Q: What surface does this minibinder cover on its target, a DUF4248 domain-containing protein from Bacteroidaceae?

Target: MKELIEEKKFEMRAYDKVELALLYCPGRSAESALKTLMRWIKQCQPLMQALGGIGYNVRRHRFLRQEVEQIVRHLGEP

Starting binder: GPEPLLSPEEVREALRGLSPEGEYLFRKVHNQFARGAPLSEFMLRILRRYLSPEDYAEFIAFLEEHGNEAQREALRRLREAIRRREAQ

A: The target site spans helical residues, including Tyr24, Arg39, Trp40, Gln43 and His74, and loops bearing Arg28 and the terminal Pro78. All structures and binding outcomes here are computed rather than measured. The starting binder has no reliable pose, and each trial builds on the running best and is compared with it.

Q: How do R45M and I46L, in helix 3, affect the thermodynamic favourability of binding?

A: It is predicted to rise, and both are kept. Binder Leu46 grazes target Trp40 and Gln43, while binder Met45 makes no lasting contact, so the contacts explain little.

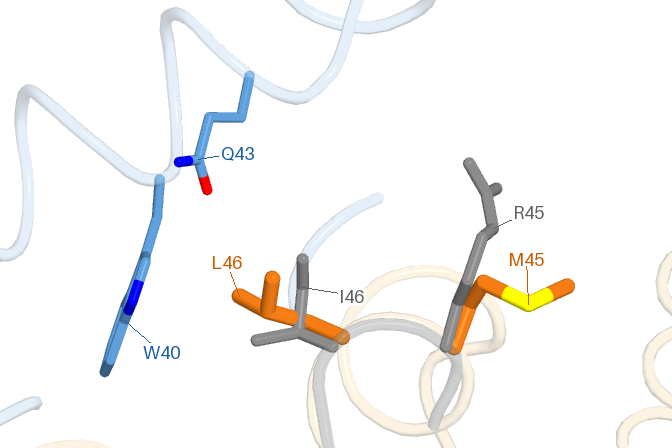
I46L and R45M near target Trp40 and Gln43, with old side chains gray, new ones orange and target residues blue. Throughout, dashed lines are the polar contacts of just the one model drawn; the text counts only contacts that most of the models share.

Q: Would Y24F and L25F, in helix 2, be a gain or a loss?

A: A large predicted loss, so neither stays. Binder Tyr24 hydrogen-bonds to target Arg28, and binder Leu25 rests against target Trp40. The variant cannot be placed reliably, perhaps through the missing hydroxyl or added bulk.

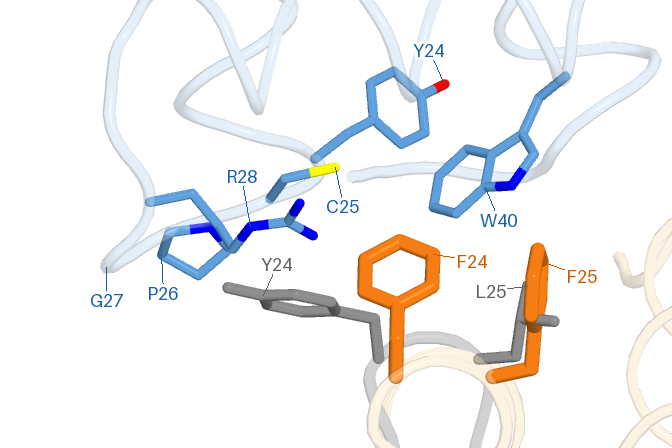
Y24F and L25F, overlaid on the earlier pose, near target Arg28 and Trp40.

Q: What do L25W and N31R do to complex formation?

A: It is predicted to be favoured, and both carry forward. Binder Trp25 retains target Trp40 and reaches Leu75, while position 31 stays unengaged. The pose shifts too, moving binder Tyr24 from target Arg28 onto Trp40, so credit is uncertain.

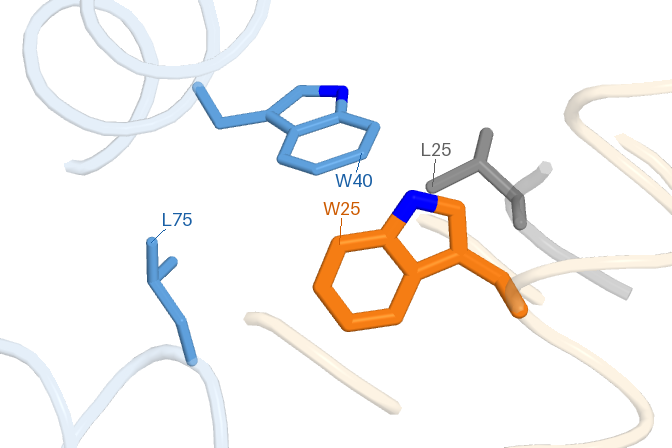
L25W beside target Trp40 and Leu75.

Q: How does favourability respond to E21M, Y24W, F42I and R49Y?

A: It falls sharply in the prediction; all are dropped. No clear pose remains. Possible causes include losing binder Glu21's salt bridge to target Arg39 and binder Phe42's packing against target Trp40, Gln43, Cys44 and Leu75.

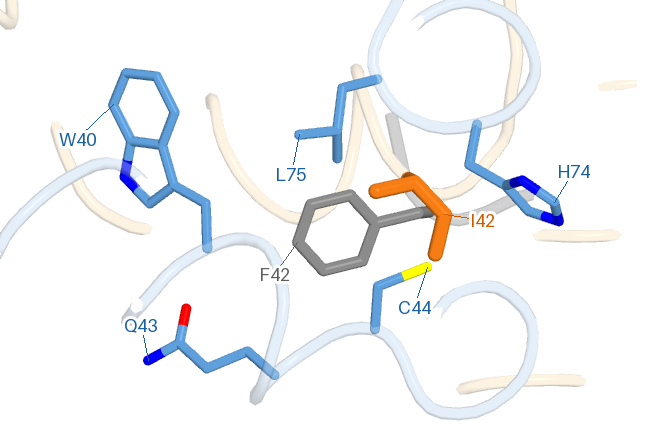
F42I near target Trp40, Gln43, Cys44 and Leu75.

Q: Is E21V with F42I a gain or a loss?

A: A large predicted loss, also discarded. The pose is again uncertain. Valine cannot pair with target Arg39, but the accompanying isoleucine could equally be responsible.

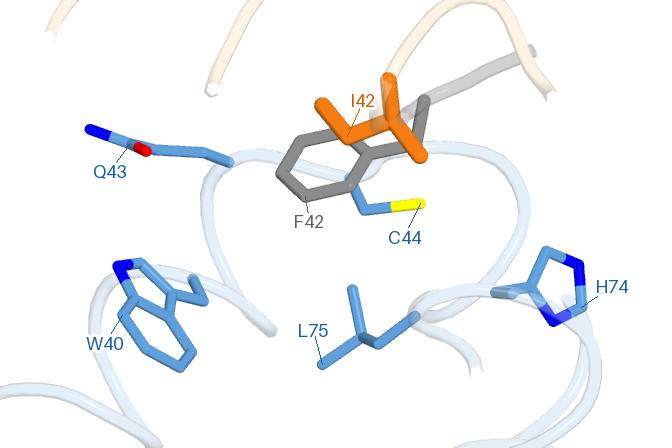
F42I with target Trp40, Cys44 and Leu75.

Q: What is expected of complex formation with Y24D and K28L?

A: It is predicted to be strongly favoured, making a new running best. Both old side chains hydrogen-bond to target backbone. Now binder Asp24 forms a salt bridge with target Arg28 and touches Cys25 and Trp40, while binder Leu28 lies against target Tyr24. Charge pairing and nonpolar packing may both contribute.

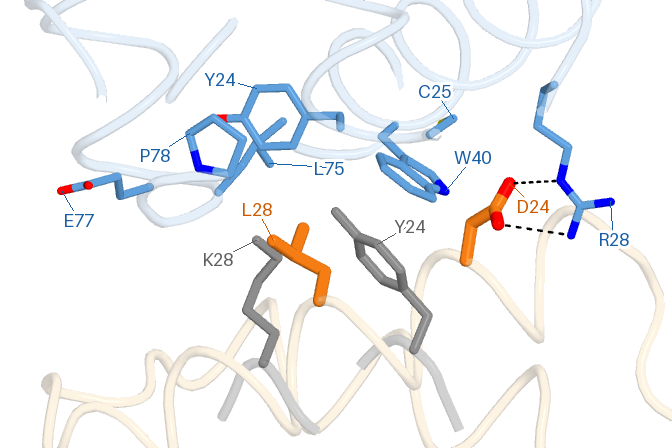
Y24D and K28L among target Tyr24, Cys25, Arg28 and Trp40.

Q: How do S40K and A74Q affect favourability?

A: Predicted favourability drops steeply, so both are rejected. Binder Lys40, like serine, only brushes target His74, and binder position 74 makes no steady contact. Binder Arg35 loses its hydrogen bond to target Glu77's backbone, but the cause is unclear.

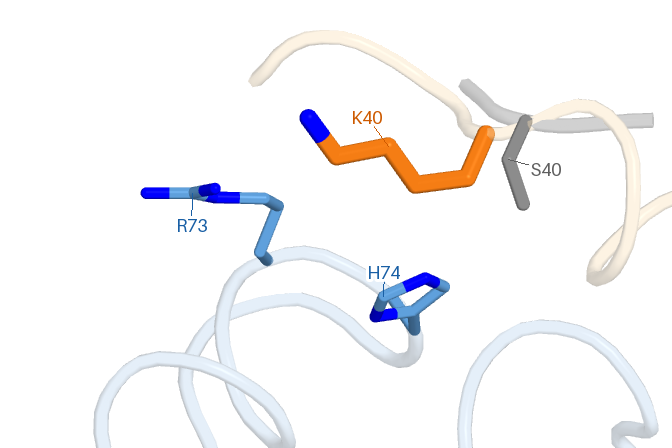
S40K near target Arg73 and His74.

Q: Would E3L, P20E, D24Y and F42I help or hurt binding?

A: They are predicted to hurt greatly, and none stays. The binder finds no dependable pose. Tyrosine removes the charge that pairs with target Arg28, one plausible cause among several.

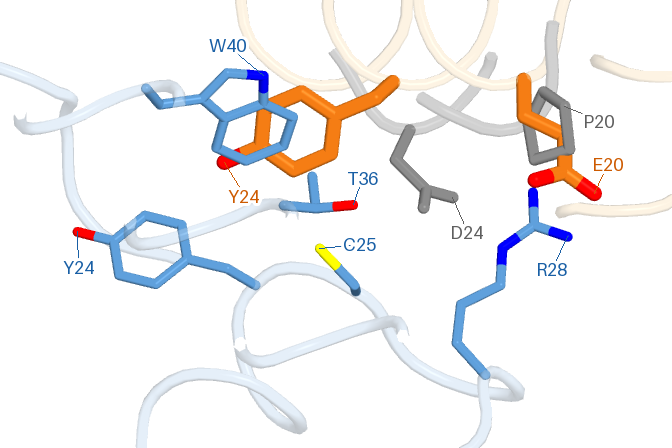
D24Y and P20E, overlaid on the earlier pose, near target Arg28 and Trp40.

Q: What does D24E alone do to complex formation?

A: It is predicted to be strongly disfavoured, so aspartate stays. Glutamate preserves the charge, yet the pose becomes uncertain. This suggests that fitting between target Cys25, Arg28 and Trp40 needs the shorter acid.

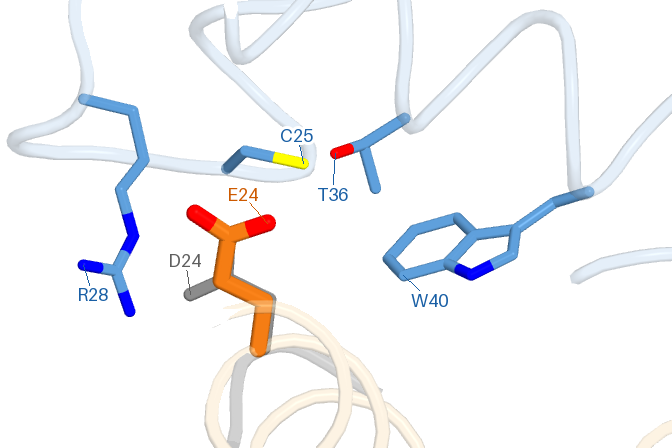
D24E, overlaid on the earlier pose, beside target Cys25, Arg28 and Trp40.

Q: How does favourability change with F42I and Y50A?

A: It is computed to fall a long way, and both are dropped. Binder Ile42 touches target Pro46 instead of Gln43, Cys44 and Leu75, while binder Ala50 loses tyrosine's hydrogen bond to target Trp40. Either could matter.

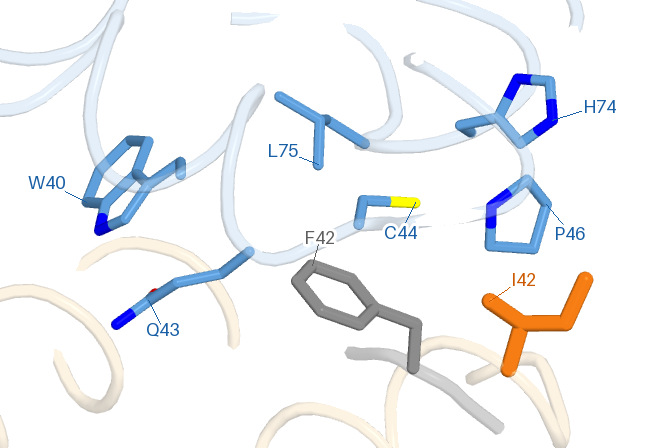
F42I among target Gln43, Cys44, Pro46 and Leu75.

Q: Are L5F and F42L a gain or a loss?

A: A large predicted loss; neither is kept. No convincing pose emerges. Binder Leu5 has no steady target contact, so position 42 is the likelier cause, though it is not isolated.

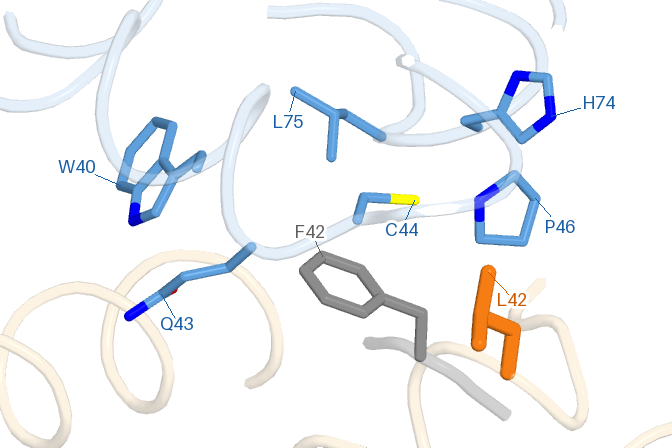
F42L near target Gln43, Cys44 and Leu75.

Q: What happens to complex formation with E21D, E23Q, W25L and M43A?

A: It is predicted to be favoured, and all carry forward. Binder Asp21 keeps the salt bridge to target Arg39 and adds a hydrogen bond to Thr36. Binder Leu25 still meets target Trp40, and binder Arg31 now bonds to target Tyr24's backbone. These contacts may offset binder Gln23 losing the salt bridge to target Arg28 and binder Ala43 only skimming target Leu75.

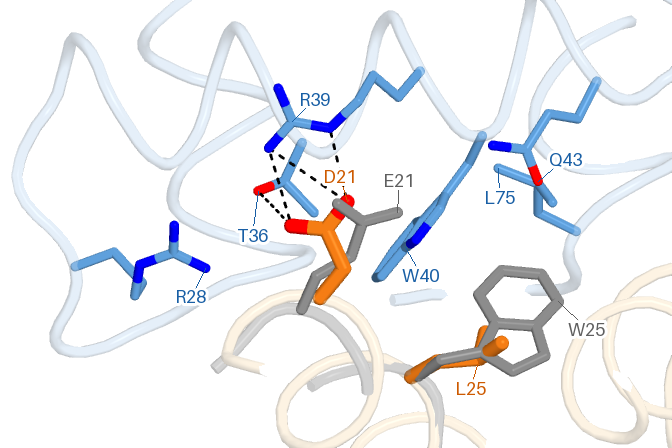
E21D and W25L beside target Thr36, Arg39 and Trp40.

Q: How does F42D affect favourability?

A: It is predicted to go up, giving a new running best. Binder Asp42 gives up target Gln43 and Leu75, keeps Cys44, meets Pro46 and hydrogen-bonds to His74. Binder Ala43 gains a backbone hydrogen bond with target His74 and packs against Leu75. Aspartate apparently replaces the ring's packing with polar bonding that isoleucine and leucine side chains cannot offer.

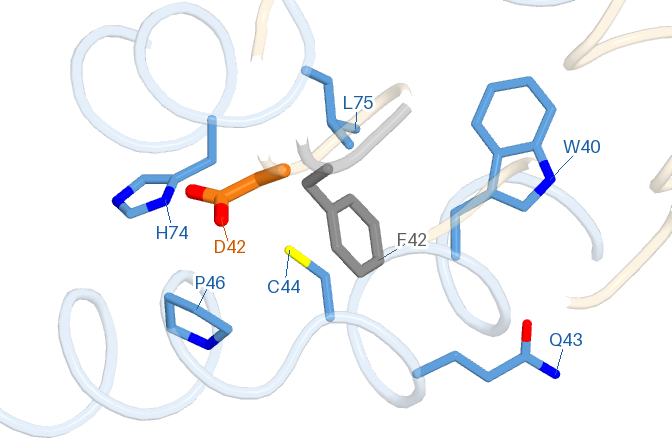
F42D among target Cys44, Pro46, His74 and Leu75.

Q: Would R31N, S40V, D42R and A43G be a gain or a loss?

A: A large predicted loss, so all are rejected. Binder Asn31 loses arginine's hydrogen bonds to the backbone of target Leu23 and Tyr24, probably for lack of reach. Binder Val40 and Arg42 touch target His74 without the former hydrogen bonds. No single substitution can be blamed.

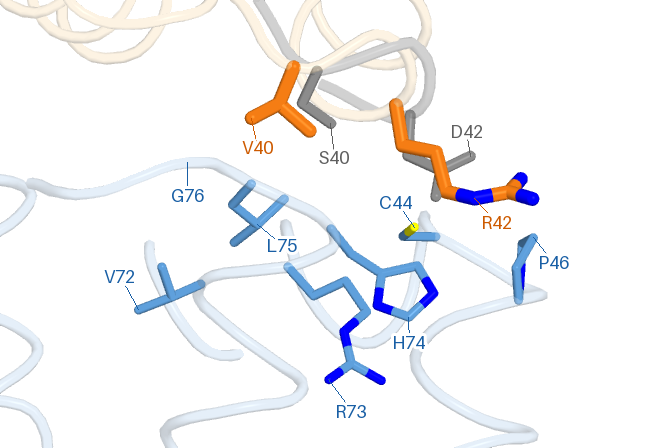
D42R and S40V near target Cys44, Pro46, His74 and Gly76.

Q: What does P20E do to complex formation?

A: It is predicted to be about unaffected, so proline stays. Glutamate turns a glancing contact with target Arg28 into a salt bridge, perhaps redundant because binder Asp24 already pairs there.

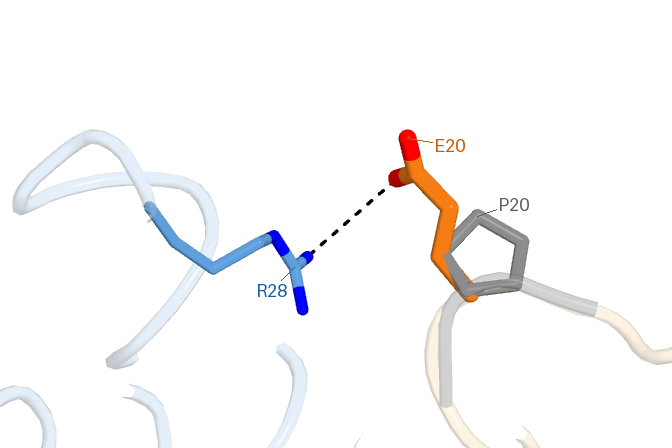
P20E beside target Arg28.

Q: How does favourability respond to L5R, L25V, L28I and R31I?

A: It is predicted to plunge, and none is kept. The pose becomes unreliable. Binder Ile31 cannot make arginine's hydrogen bonds, and beta-branched replacements for the leucines may strain helix 2 or fit target Trp40 poorly.

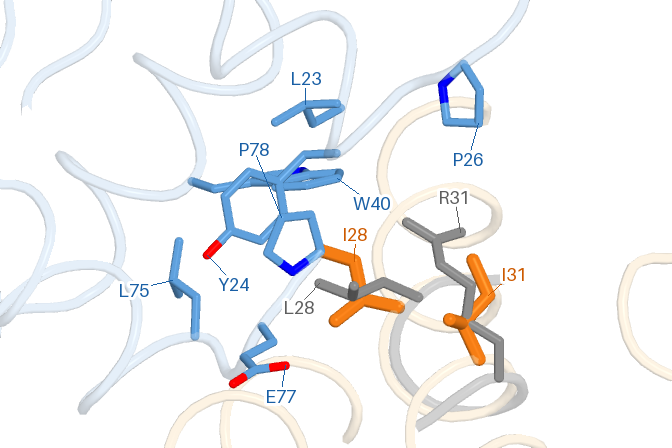
L28I and R31I near target Leu23, Tyr24, Trp40 and Pro78.

Q: Are P4E, Y56F, A57E and G67A a gain or a loss?

A: Neither, by prediction, so the running best stands. None of these positions steadily contacts the target before or after.

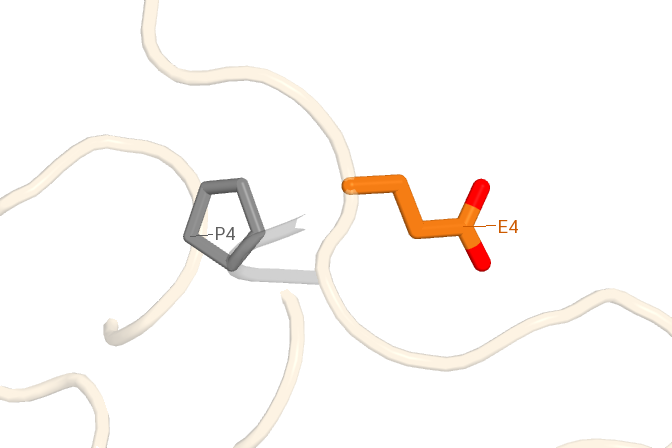
P4E, with the old binder overlaid on the new pose and no target residue nearby.

Q: What is the outlook for complex formation with P20E and S40K?

A: It is predicted to be essentially unchanged, and neither is adopted. Binder Glu20 again pairs with target Arg28. Binder Lys40 trades serine's hydrogen bond to target His74's backbone for packing along Arg73 to Gly76, apparently an even exchange in this background.

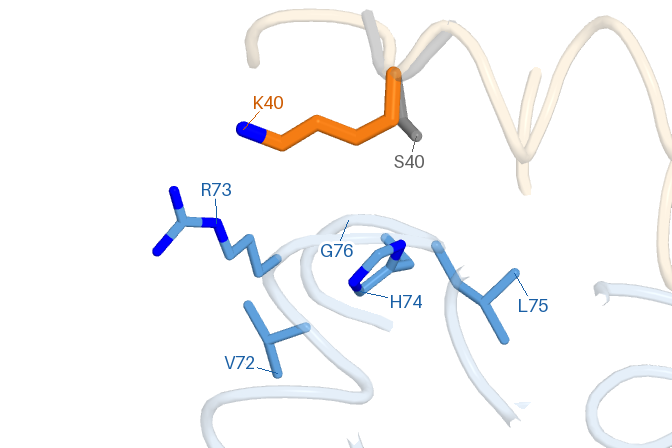
S40K alongside target Arg73, His74, Leu75 and Gly76.

Q: Which design is best overall?

A: The one completed by F42D, predicted to bind far better than the start: GPEPLLSPEEVREALRGLSPDGQDLFRLVHRQFARGAPLSEDALMLLRRYLSPEDYAEFIAFLEEHGNEAQREALRRLREAIRRREAQ

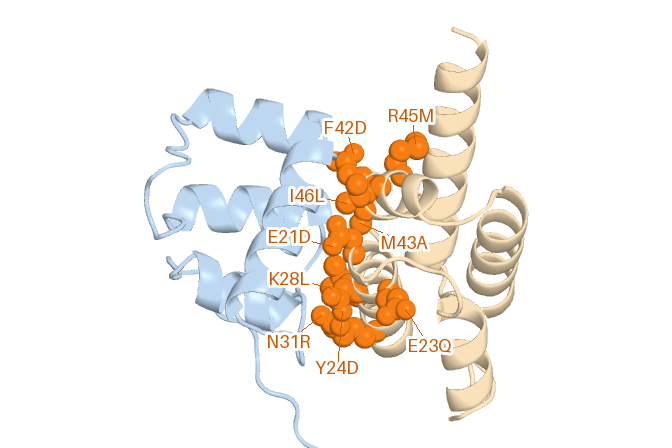
The final complex, with the target pale blue, the binder pale orange and side chains that differ from the start as orange spheres.

Q: What does this target want from a binder?

A: On helix 2, the predictions favour short acids at 21 and 24, facing target Arg39 and Arg28, and leucines at 25 and 28 against target Trp40. Long polar side chains, binder Arg31, Gln32 and Arg35, hydrogen-bond to target backbone.

Around helix 3, they favour small residues, binder Ser40, Asp42 and Ala43, bonding to target His74, with binder Leu46, Arg49 and Tyr50 covering target Gln43.

They argue most directly against lengthening binder Asp24 to glutamate. Isoleucine, leucine or arginine at binder position 42, and beta-branched residues on helix 2's contact face, also look worth avoiding, though that evidence comes only from combined substitutions.